# Reading a nanobody's grip on a bacterial HPt domain

## Which surface of the target does the binder cover?

The target is an HPt domain-containing protein from bacteria, and HPt domains pass phosphoryl groups along signalling relays. The binder, a nanobody, covers a mostly helical face of it. That face is rich in leucine, isoleucine and phenylalanine, but it also offers polar and charged groups: a histidine, a glutamine, an asparagine, a glutamate, a lysine and an arginine.

Target sequence: MQIDRARALQELGISEKLFNELLEIFIEQTESALKIFEETVYNKDYEEIRKNAHFIKGSAGNLRIDGIQGMAKEIERGAIEQQDIIVIKNNIGKLRVFFEEVKKEVSDG

Starting binder sequence: QVQLQESGGGLVQAGGSLRLSCAASGNDFSSLIMGWYRQAPGKEREFVAAIFRLGNARYADSVKGRFTISRDNAKNTVYLQMNSLKPEDTAVYYCASLGGQYWGQGTQVTVSS

This is the structural model for those sequences.
């Protein structure tokens, strides 16, 4: 489970209705960001990978989606350190899996 | 680390307008979901508005249609335009990252009847 609603609502201090609206925006923005990884990984554009990962990290952290925040942080670190692109690509794959779980949890709840 | 400083509060008559500003210093501002909260005397702090990096905004029901949140990422600043103010809007207004990871010190808004 990627979203701990009870914890998130408590820490954010907002209604469940508003939290759901914020999750919808998060999904739209993260879907777009994940598509950016396809081109930037192909081109080995580490700076753009870093910026993109940083965006996802901030958004997920604000909404208390720890799994996505953590994987985005790892991708950001890898881009800064210019890790082997295969390692970065593998971590992006893990991020996509977590993101698909988030989308399912939002659609089911 | 991000440090936040609110400004623009003051005394205003009911029906009037104020614009609050929140200056941010430090890294990571552009990646944050920024927001405004408010706290009236004797009440819990409540959510007012949030804005994502790309400008998508959400509002508490009590302020929809009257308040507008905006951001200027080049200036590291978040704004809250408050129109049609009511005495019930009287509170200390806080700029924060959504969920309170970073908080400003607050600015007083007082709406007289």
């Amino acid at each position: 489970m990627q979203i701990d609603r009870a914890r998130a609502l408590q820490e954010l201090g907002i209604s469940e209705k508003l939290f759901n609206e914020l999750l919808e925006i998060f999904i739209e923005q993260t879907e777009s960001a994940l598509k950016i990884f396809e081109e930037t990984v192909y081109n080995k554009d580490y700076e753009e990978i870093r910026k993109n990962a940083h965006f996802i990290k901030g958004s997920a952290g604000n909404l208390r989606i720890d799994g996505i925040q953590g994987m985005a942080k790892e991708i950001e670190r890898g881009a800064i350190e210019q890790q082997d692109i295969i390692v970065i690509k593998n971590n992006i794959g893990k991020l996509r899996v977590f993101f698909e779980e988030v989308k399912k949890e939002v659609s089911d709840g | 680390q991000v440090q936040l400083q609110e400004s623009g509060g003051g005394l205003v008559q009911a029906g009037g307008s104020l614009r609050l500003s929140c200056a941010a210093s430090g890294n990571d501002f552009s990646s944050l979901i920024m927001g405004w909260y408010r706290q009236a005397p004797g009440k819990e702090r409540e959510f007012v508005a949030a804005i994502f990096r790309l400008g998508n905004a959400r509002y508490a029901d009590s302020v929809k249609g009257r308040f507008t949140i905006s951001r200027d990422n080049a200036k590291n600043t978040v704004y809250l335009q408050m129109n049609s103010l009511k005495p019930e809007d009287t509170a200390v207004y806080y700029c924060a990252s959504l969920g309170g990871q970073y908080w400003g010190q607050g600015t007083q808004v007082t709406v007289s009847s």

Structures and binding outcomes alike are computed: they are a prediction model's plausible estimates, and nothing here has been measured.

## How does the starting design hold on?

In the starting model, CDR2 supplies much of the contact. Phe52 packs against the target's Leu22, Ile25 and Gln29, Arg53 lies on Phe55, and Asn56 touches Ile25 and hydrogen-bonds to Gln29. Arg58 packs among Leu18, Glu21, Leu22 and Ile25 and forms a salt bridge with Glu21. In CDR1, Asp28 and Ser31 hydrogen-bond to the target's His54, while Ile33 packs on Asn62 and Leu63 and its backbone hydrogen-bonds to Asn62. In CDR3, the backbone of Gly99 bonds to Arg64. The framework helps too: Phe47 packs on Ile14 and Leu18, and Tyr37's side chain reaches the backbone of Leu12.

Each variant below is compared with the reference, meaning the best design so far. The starting design is the first reference.

## 1. S30D + R53Y + N56D

How would you characterise the impact of S30D + R53Y + N56D, one mutation in CDR1 and two in CDR2, on the bound state?

The bound state is predicted to be stabilised, and this variant becomes the reference. Ser30 had no steady contact, whereas Asp30 hydrogen-bonds to the target's His54, a bond that Asp28 gives up. Tyr53 packs on Phe55, as Arg53 did. Asp56 still touches Ile25 but loses the hydrogen bond to Gln29. Nearby, Leu54 now packs on Phe55. An aromatic ring may suit Phe55 better than a charged chain does, but the three mutations came together and none can be credited alone.

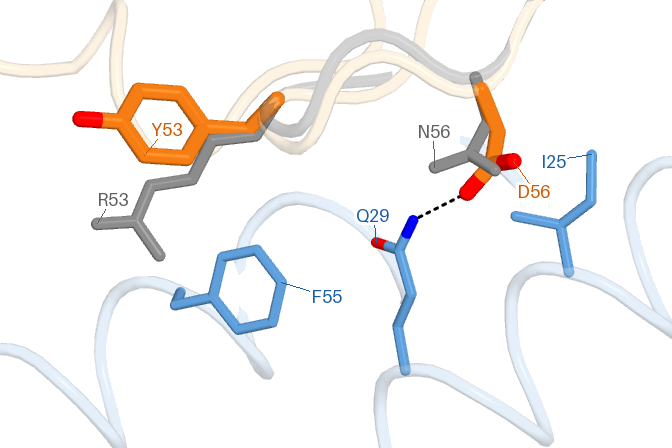
N56D and R53Y in close-up, with the old side chains in gray, the new ones in orange and the target's Ile25, Gln29 and Phe55 in blue. Each close-up shows one of several predicted models, with close polar atoms joined by dashes; only those that persist from model to model count as bonds in the text.

## 2. L32M

True or false: L32M, in CDR1, would boost the binder's affinity for the target.

True; affinity is predicted to go up, and the variant becomes the reference. The contacts do not say why. Leu32 only grazes the target's Asn62, and Met32 does the same. Both side chains are hydrophobic and similar in size, so the source of the gain stays open.

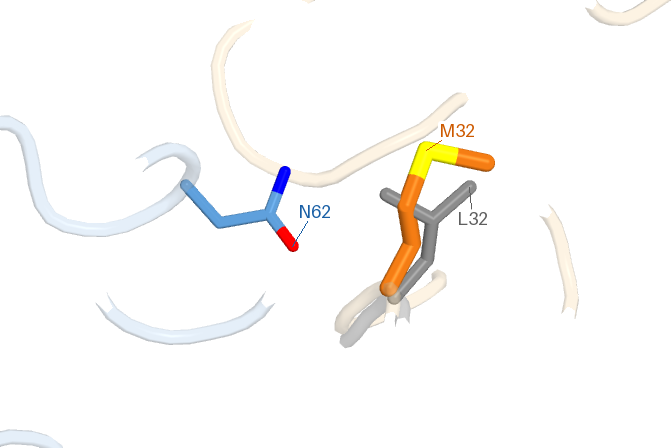
L32M in close-up, with the target's Asn62.

## 3. Q101D

Predict the consequence of Q101D, in CDR3, for target engagement.

Probably stronger engagement, according to the model, and the variant becomes the reference. Gln101 had no steady partner on the target. Asp101 forms a salt bridge with Arg64. The likely reason is simple charge pairing: a negative side chain now meets a positive one.

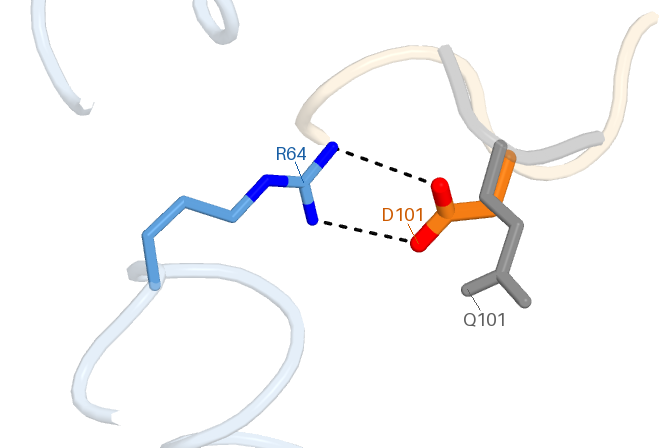
Q101D in close-up, with the target's Arg64.

## 4. L98K

Would L98K, in CDR3, strengthen how the binder grips the target?

No, the grip is predicted to be far weaker, and the reference stays. Leu98 packs on the target's Leu12 and Asn62, and its backbone hydrogen-bonds to Asn62. With Lys98 the model no longer settles on a pose, so no replacement contacts can be read. Lysine's charge is probably a poor substitute for a greasy side chain beside Leu12.

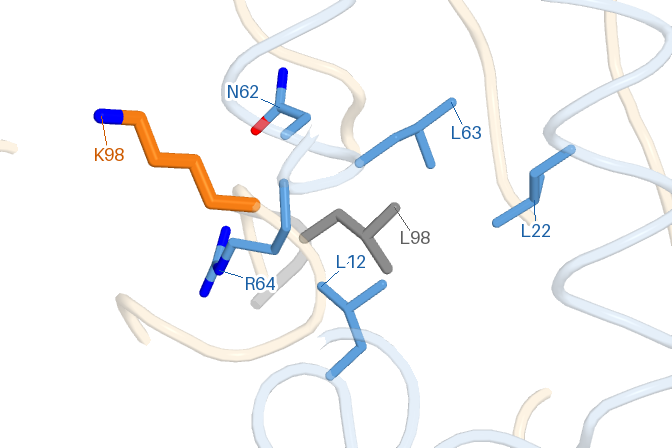
L98K in close-up, with the target's Leu12, Leu22, Asn62, Leu63 and Arg64.

## 5. F52T

What's the effect of F52T, in CDR2, on binding to the target?

Negative, and strongly so by prediction; the reference is unchanged. In the reference, Phe52 packs on the target's Leu22, Ile25, Phe26 and Gln29. Threonine is much smaller and partly polar, so it probably cannot fill that role. The model gives no dependable placement for this variant.

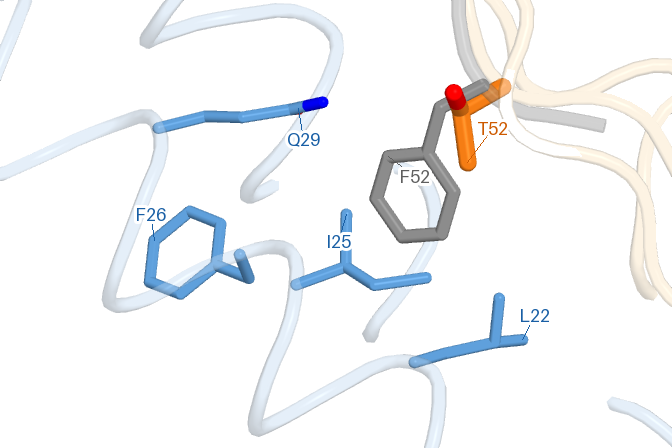
F52T in close-up, with the target's Leu22, Ile25, Phe26 and Gln29.

## 6. D56G

How would you characterise the impact of D56G, in CDR2, on the bound state?

The bound state is predicted to be essentially unaltered, and the reference is kept. Asp56 packs on the target's Ile25, while Gly56, with no side chain, only brushes it. Other contacts shift around the change: Phe52 adds Ser59, the backbone of Gly55 hydrogen-bonds to Gln29, and Leu54 lets go of Gln29. These small gains and losses may roughly cancel, which would suggest that the Asp56 side chain contributes little.

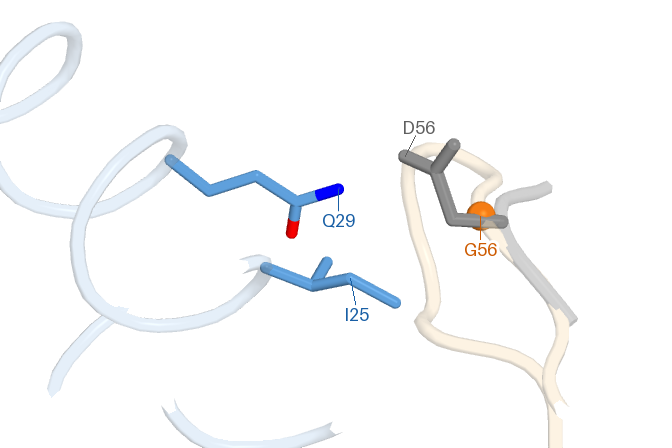
D56G in close-up, with the target's Ile25 and Gln29.

## 7. F52Y

True or false: F52Y, in CDR2, would boost the binder's affinity for the target.

False; affinity is predicted to go down by a large margin, and the reference stands. This is a subtle swap, since tyrosine is phenylalanine plus a hydroxyl group. Tyr52 still packs on the target's Leu22, Ile25 and Gln29, and its side chain even gains a hydrogen bond to the backbone of Leu22. What it loses is the packing on Phe26. One inference is that a polar hydroxyl is costly among these greasy neighbours, more than the new bond repays.

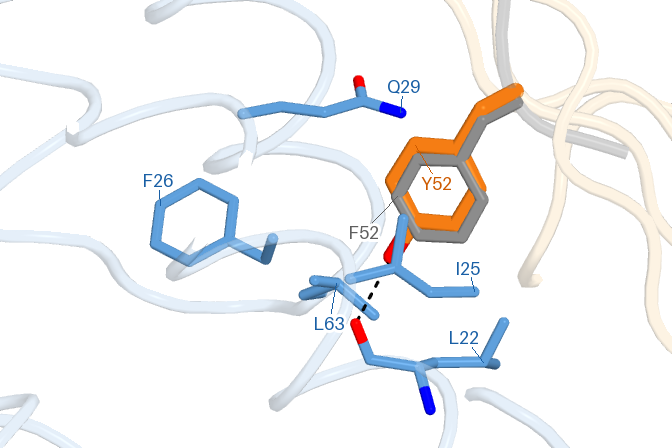
F52Y in close-up, with the target's Leu22, Ile25, Phe26, Gln29 and Leu63.

## 8. D28Q

Predict the consequence of D28Q, in CDR1, for target engagement.

Probably no change in engagement, and the reference carries on. Asp28 has only a marginal contact with the target's His54 in the reference, where Asp30 holds the hydrogen bond to that histidine. Gln28 is just as marginal. Losing a negative charge here seems to matter little, presumably because the side chain does so little at the interface.

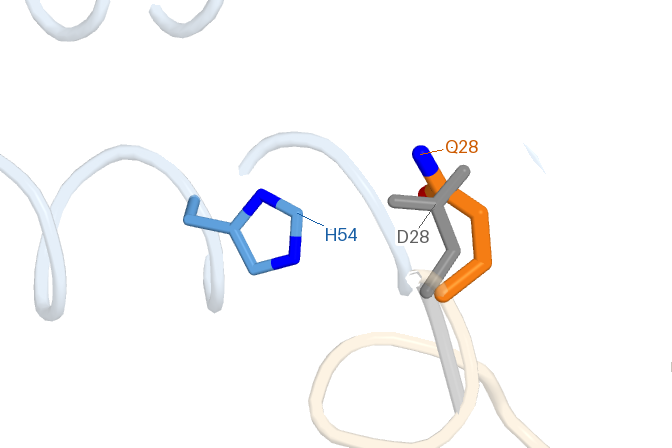
D28Q in close-up, with the target's His54.

## 9. S31T + L98R + D101S

Would S31T + L98R + D101S, one mutation in CDR1 and two in CDR3, strengthen how the binder grips the target?

No, the model expects a much weaker grip, and the reference remains. Ser31 had packed on the target's His54 and Phe55 and shared a backbone-to-backbone hydrogen bond with Ser59; Thr31 has no steady contact. Arg98 keeps packing on Asn62 but loses Leu12, and it sits near Arg64, a like charge. Ser101 keeps a hydrogen bond to Arg64 in place of the salt bridge. Asp28 regains His54 as Asp30 loses it, and Phe29 picks up Lys57 and Asn62. Placing positive charge near Arg64 while removing the aspartate that paired with it is a plausible part of the problem, though the shares cannot be separated.

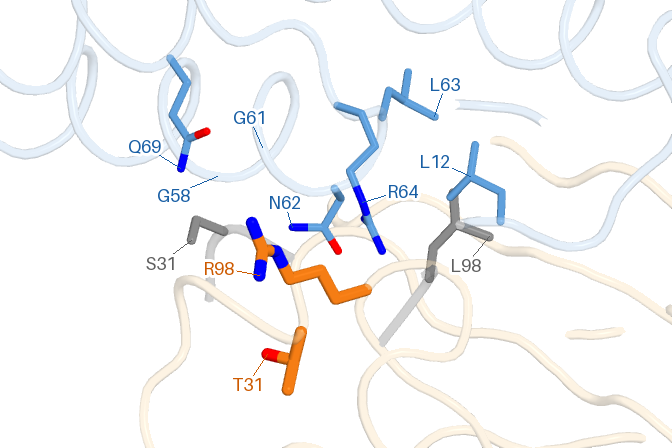
L98R and S31T in close-up, with the target's Leu12, Gly58, Gly61, Asn62, Leu63, Arg64 and Gln69.

## 10. S31L + M32Y + I33L

What's the effect of S31L + M32Y + I33L, three neighbouring mutations in CDR1, on binding to the target?

Negative, with a large predicted loss, so the reference holds. It had Ser31 against the target's His54 and Phe55, Met32 grazing Asn62, and Ile33 packed on Ser59, Asn62 and Leu63. The variant yields no trustworthy pose, so the fate of those contacts is unknown. Two of the new side chains are bulkier than the old ones, and crowding is possible, but the trio does not show which mutation does the harm.

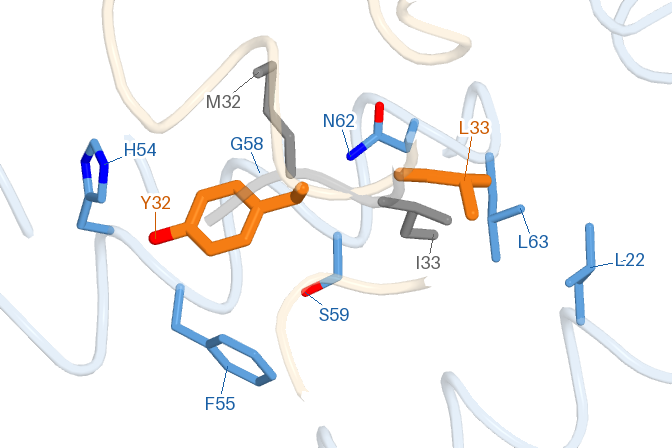
I33L and M32Y in close-up, with the target's Leu22, His54, Phe55, Gly58, Ser59, Asn62 and Leu63.

## 11. L54N

How would you characterise the impact of L54N, in CDR2, on the bound state?

The bound state is predicted to be destabilised, and the reference is retained. Leu54 packs on the target's Gln29 and Phe55. Asn54 swaps that for a hydrogen bond to Gln29. Elsewhere, the binder's Asp61 gains a salt bridge with Lys17, but Ser31 loses its backbone bond to Ser59 and Arg58 no longer packs on Leu18. A polar side chain is probably a weaker partner for Phe55 than a hydrophobic one.

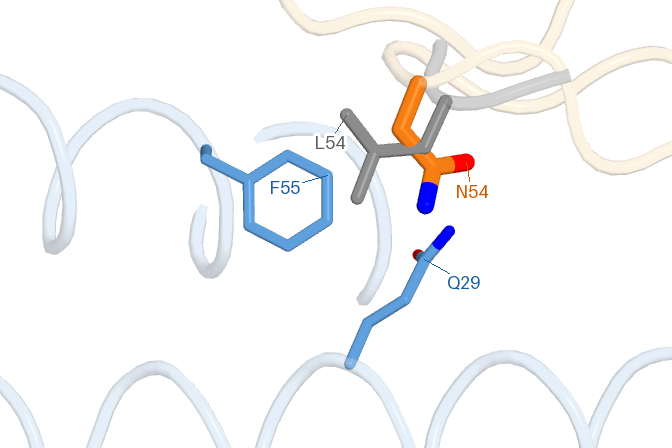
L54N in close-up, with the target's Gln29 and Phe55.

## 12. L98Y

True or false: L98Y, in CDR3, would boost the binder's affinity for the target.

False; affinity is predicted to fall a long way, and the reference stays in place. Leu98's packing on the target's Leu12 and Asn62 is again at stake, and again the model finds no reliable pose. Tyrosine is aromatic and uncharged, so charge cannot be the objection this time. Its larger size or its hydroxyl may be.

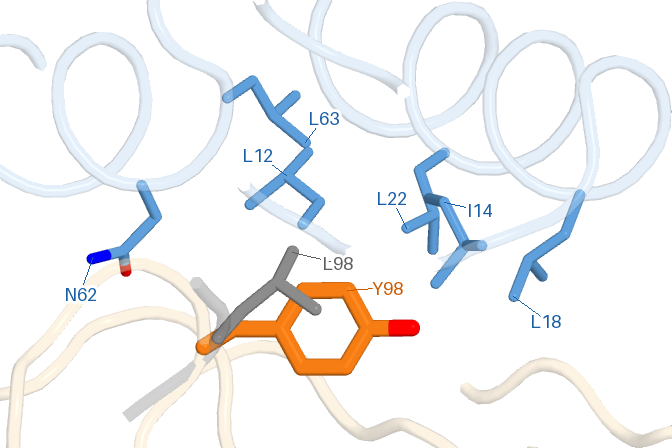
L98Y in close-up, with the target's Leu12, Ile14, Leu18, Leu22, Asn62 and Leu63.

## 13. S31R + F52Q + L54V

Predict the consequence of S31R + F52Q + L54V, one mutation in CDR1 and two in CDR2, for target engagement.

Probably much weaker engagement, in the model's view, and the reference is not displaced. The binder is modelled in a different pose. There Arg31 forms a salt bridge with the target's Glu48 and packs on Lys51, Gln52 keeps only Gln29 of Phe52's four partners, and Val54 has no steady contact. The new salt bridge apparently does not make up for the lost hydrophobic packing, though the joint change hides each mutation's share.

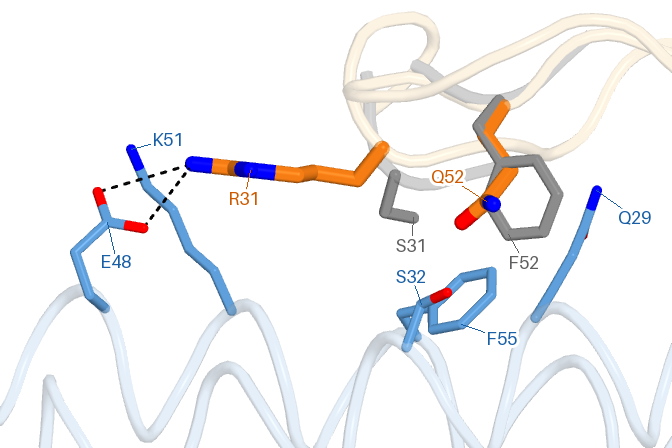
S31R and F52Q in close-up, the old binder laid onto the new pose, with the target's Gln29, Ser32, Glu48, Lys51 and Phe55.

## 14. I33L

Would I33L, alone in CDR1, strengthen how the binder grips the target?

No, it is predicted to weaken the grip severely, and the reference is unchanged. Leu33 keeps the backbone hydrogen bond to the target's Asn62 and the packing on Asn62 and Leu63, but loses Ser59. Ser31 also loses its backbone bond to Ser59, and Leu98 loses its contacts with Asn62. Isoleucine and leucine are equally greasy and differ only in where they branch, so shape is the likely issue.

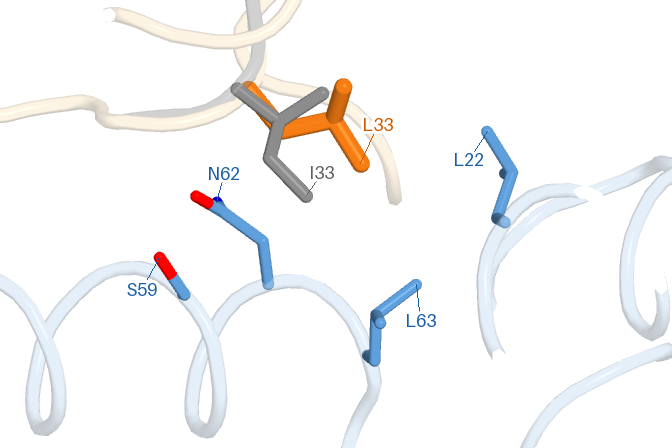
I33L in close-up, with the target's Leu22, Ser59, Asn62 and Leu63.

## 15. S31L + M32S + F52I

What's the effect of S31L + M32S + F52I, two mutations in CDR1 and one in CDR2, on binding to the target?

Negative, by a wide predicted margin, and the reference survives. No firm pose emerges, so only the contacts at risk can be named: Ser31 with the target's His54, Phe55 and Ser59, and Phe52 with Leu22, Ile25, Phe26 and Gln29. Isoleucine is hydrophobic but lacks an aromatic ring, which may be one weakness. The blame cannot be divided among the three.

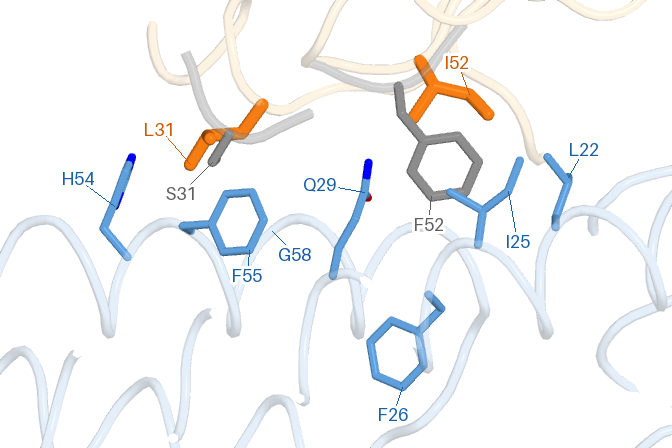
S31L and F52I in close-up, with the target's Leu22, Ile25, Phe26, Gln29, His54, Phe55 and Gly58.

## 16. D101S

How would you characterise the impact of D101S, alone in CDR3, on the bound state?

The bound state is predicted to be destabilised, and the reference keeps its place. Asp101 forms a salt bridge with the target's Arg64; Ser101 scarcely meets it. Serine is short and uncharged, so losing the charge pair is the natural explanation.

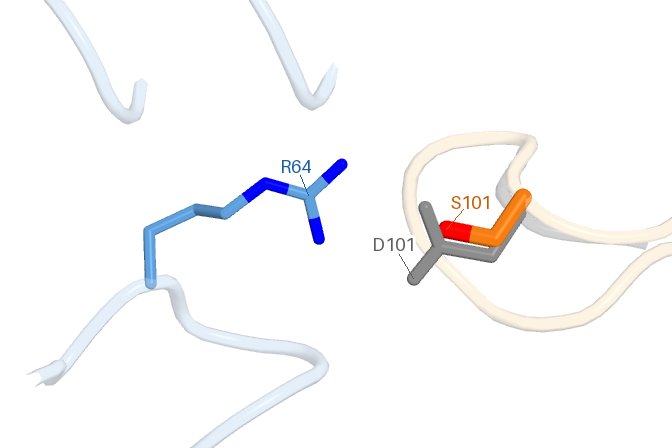
D101S in close-up, with the target's Arg64.

## 17. I33R + F52V + R58N

True or false: I33R + F52V + R58N, one mutation in CDR1 and two in CDR2, would boost the binder's affinity for the target.

False; affinity is predicted to drop sharply, and the reference is not replaced. Three contact residues change at once: Ile33 on the target's Ser59, Asn62 and Leu63, Phe52 on its greasy group, and Arg58 with its salt bridge to Glu21. No confident arrangement replaces them. Putting a charge at 33 and a smaller side chain at 52 probably both hurt, but the variant cannot apportion the loss.

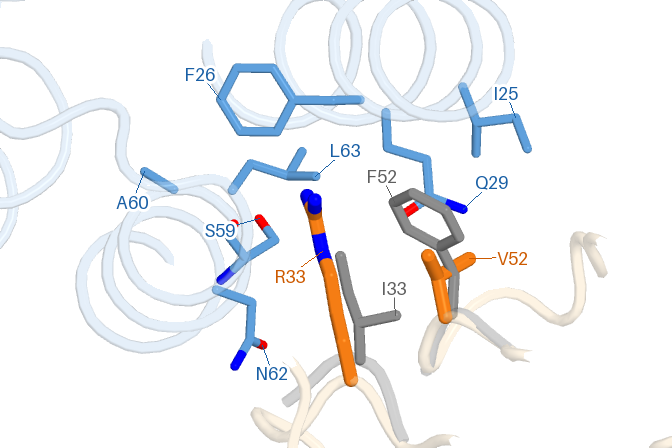
I33R and F52V in close-up, the variant laid onto the earlier design's pose, with the target's Ile25, Phe26, Gln29, Ser59, Ala60, Asn62 and Leu63.

## Which design comes out on top?

The best design overall is the starting nanobody with S30D + R53Y + N56D + L32M + Q101D. It is predicted to bind far better than the start.

Final binder sequence: QVQLQESGGGLVQAGGSLRLSCAASGNDFDSMIMGWYRQAPGKEREFVAAIFYLGDARYADSVKGRFTISRDNAKNTVYLQMNSLKPEDTAVYYCASLGGDYWGQGTQVTVSS

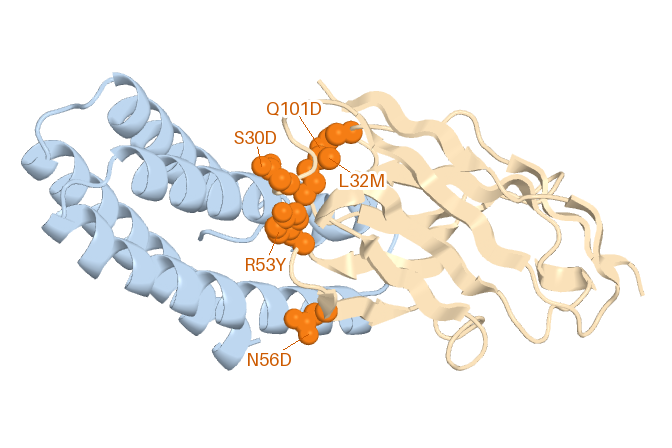
The whole final complex, with the target in pale blue, the binder in pale orange and the side chains that differ from the start as orange spheres.

## What does this target want from a binder?

The predictions favor a hydrophobic core with well-chosen charges around it. Position 52 wants phenylalanine: tyrosine and threonine each fail alone, and glutamine, isoleucine and valine appear only in losing combinations. Position 98 wants leucine, since lysine and tyrosine both fail alone. Position 33 wants isoleucine, and even leucine is costly there. Position 54 favors leucine over asparagine.

For charge, position 101 favors aspartate facing the target's Arg64, a preference seen both when it is introduced and when it is removed. Arg58 pairs with the target's Glu21 and looks worth keeping, though it was never tested alone. Asp30 and Tyr53 belong to a winning trio, so their separate worth is unproven. Met32 helps for reasons the contacts do not reveal.

Positions 28 and 56 look tolerant of the changes tried. Ser31 is best left alone for now: every variant that altered it lost, but always alongside other mutations. Above all, avoid polar or charged replacements in the hydrophobic core, and do not assume that a new hydrogen bond or salt bridge will pay for lost packing.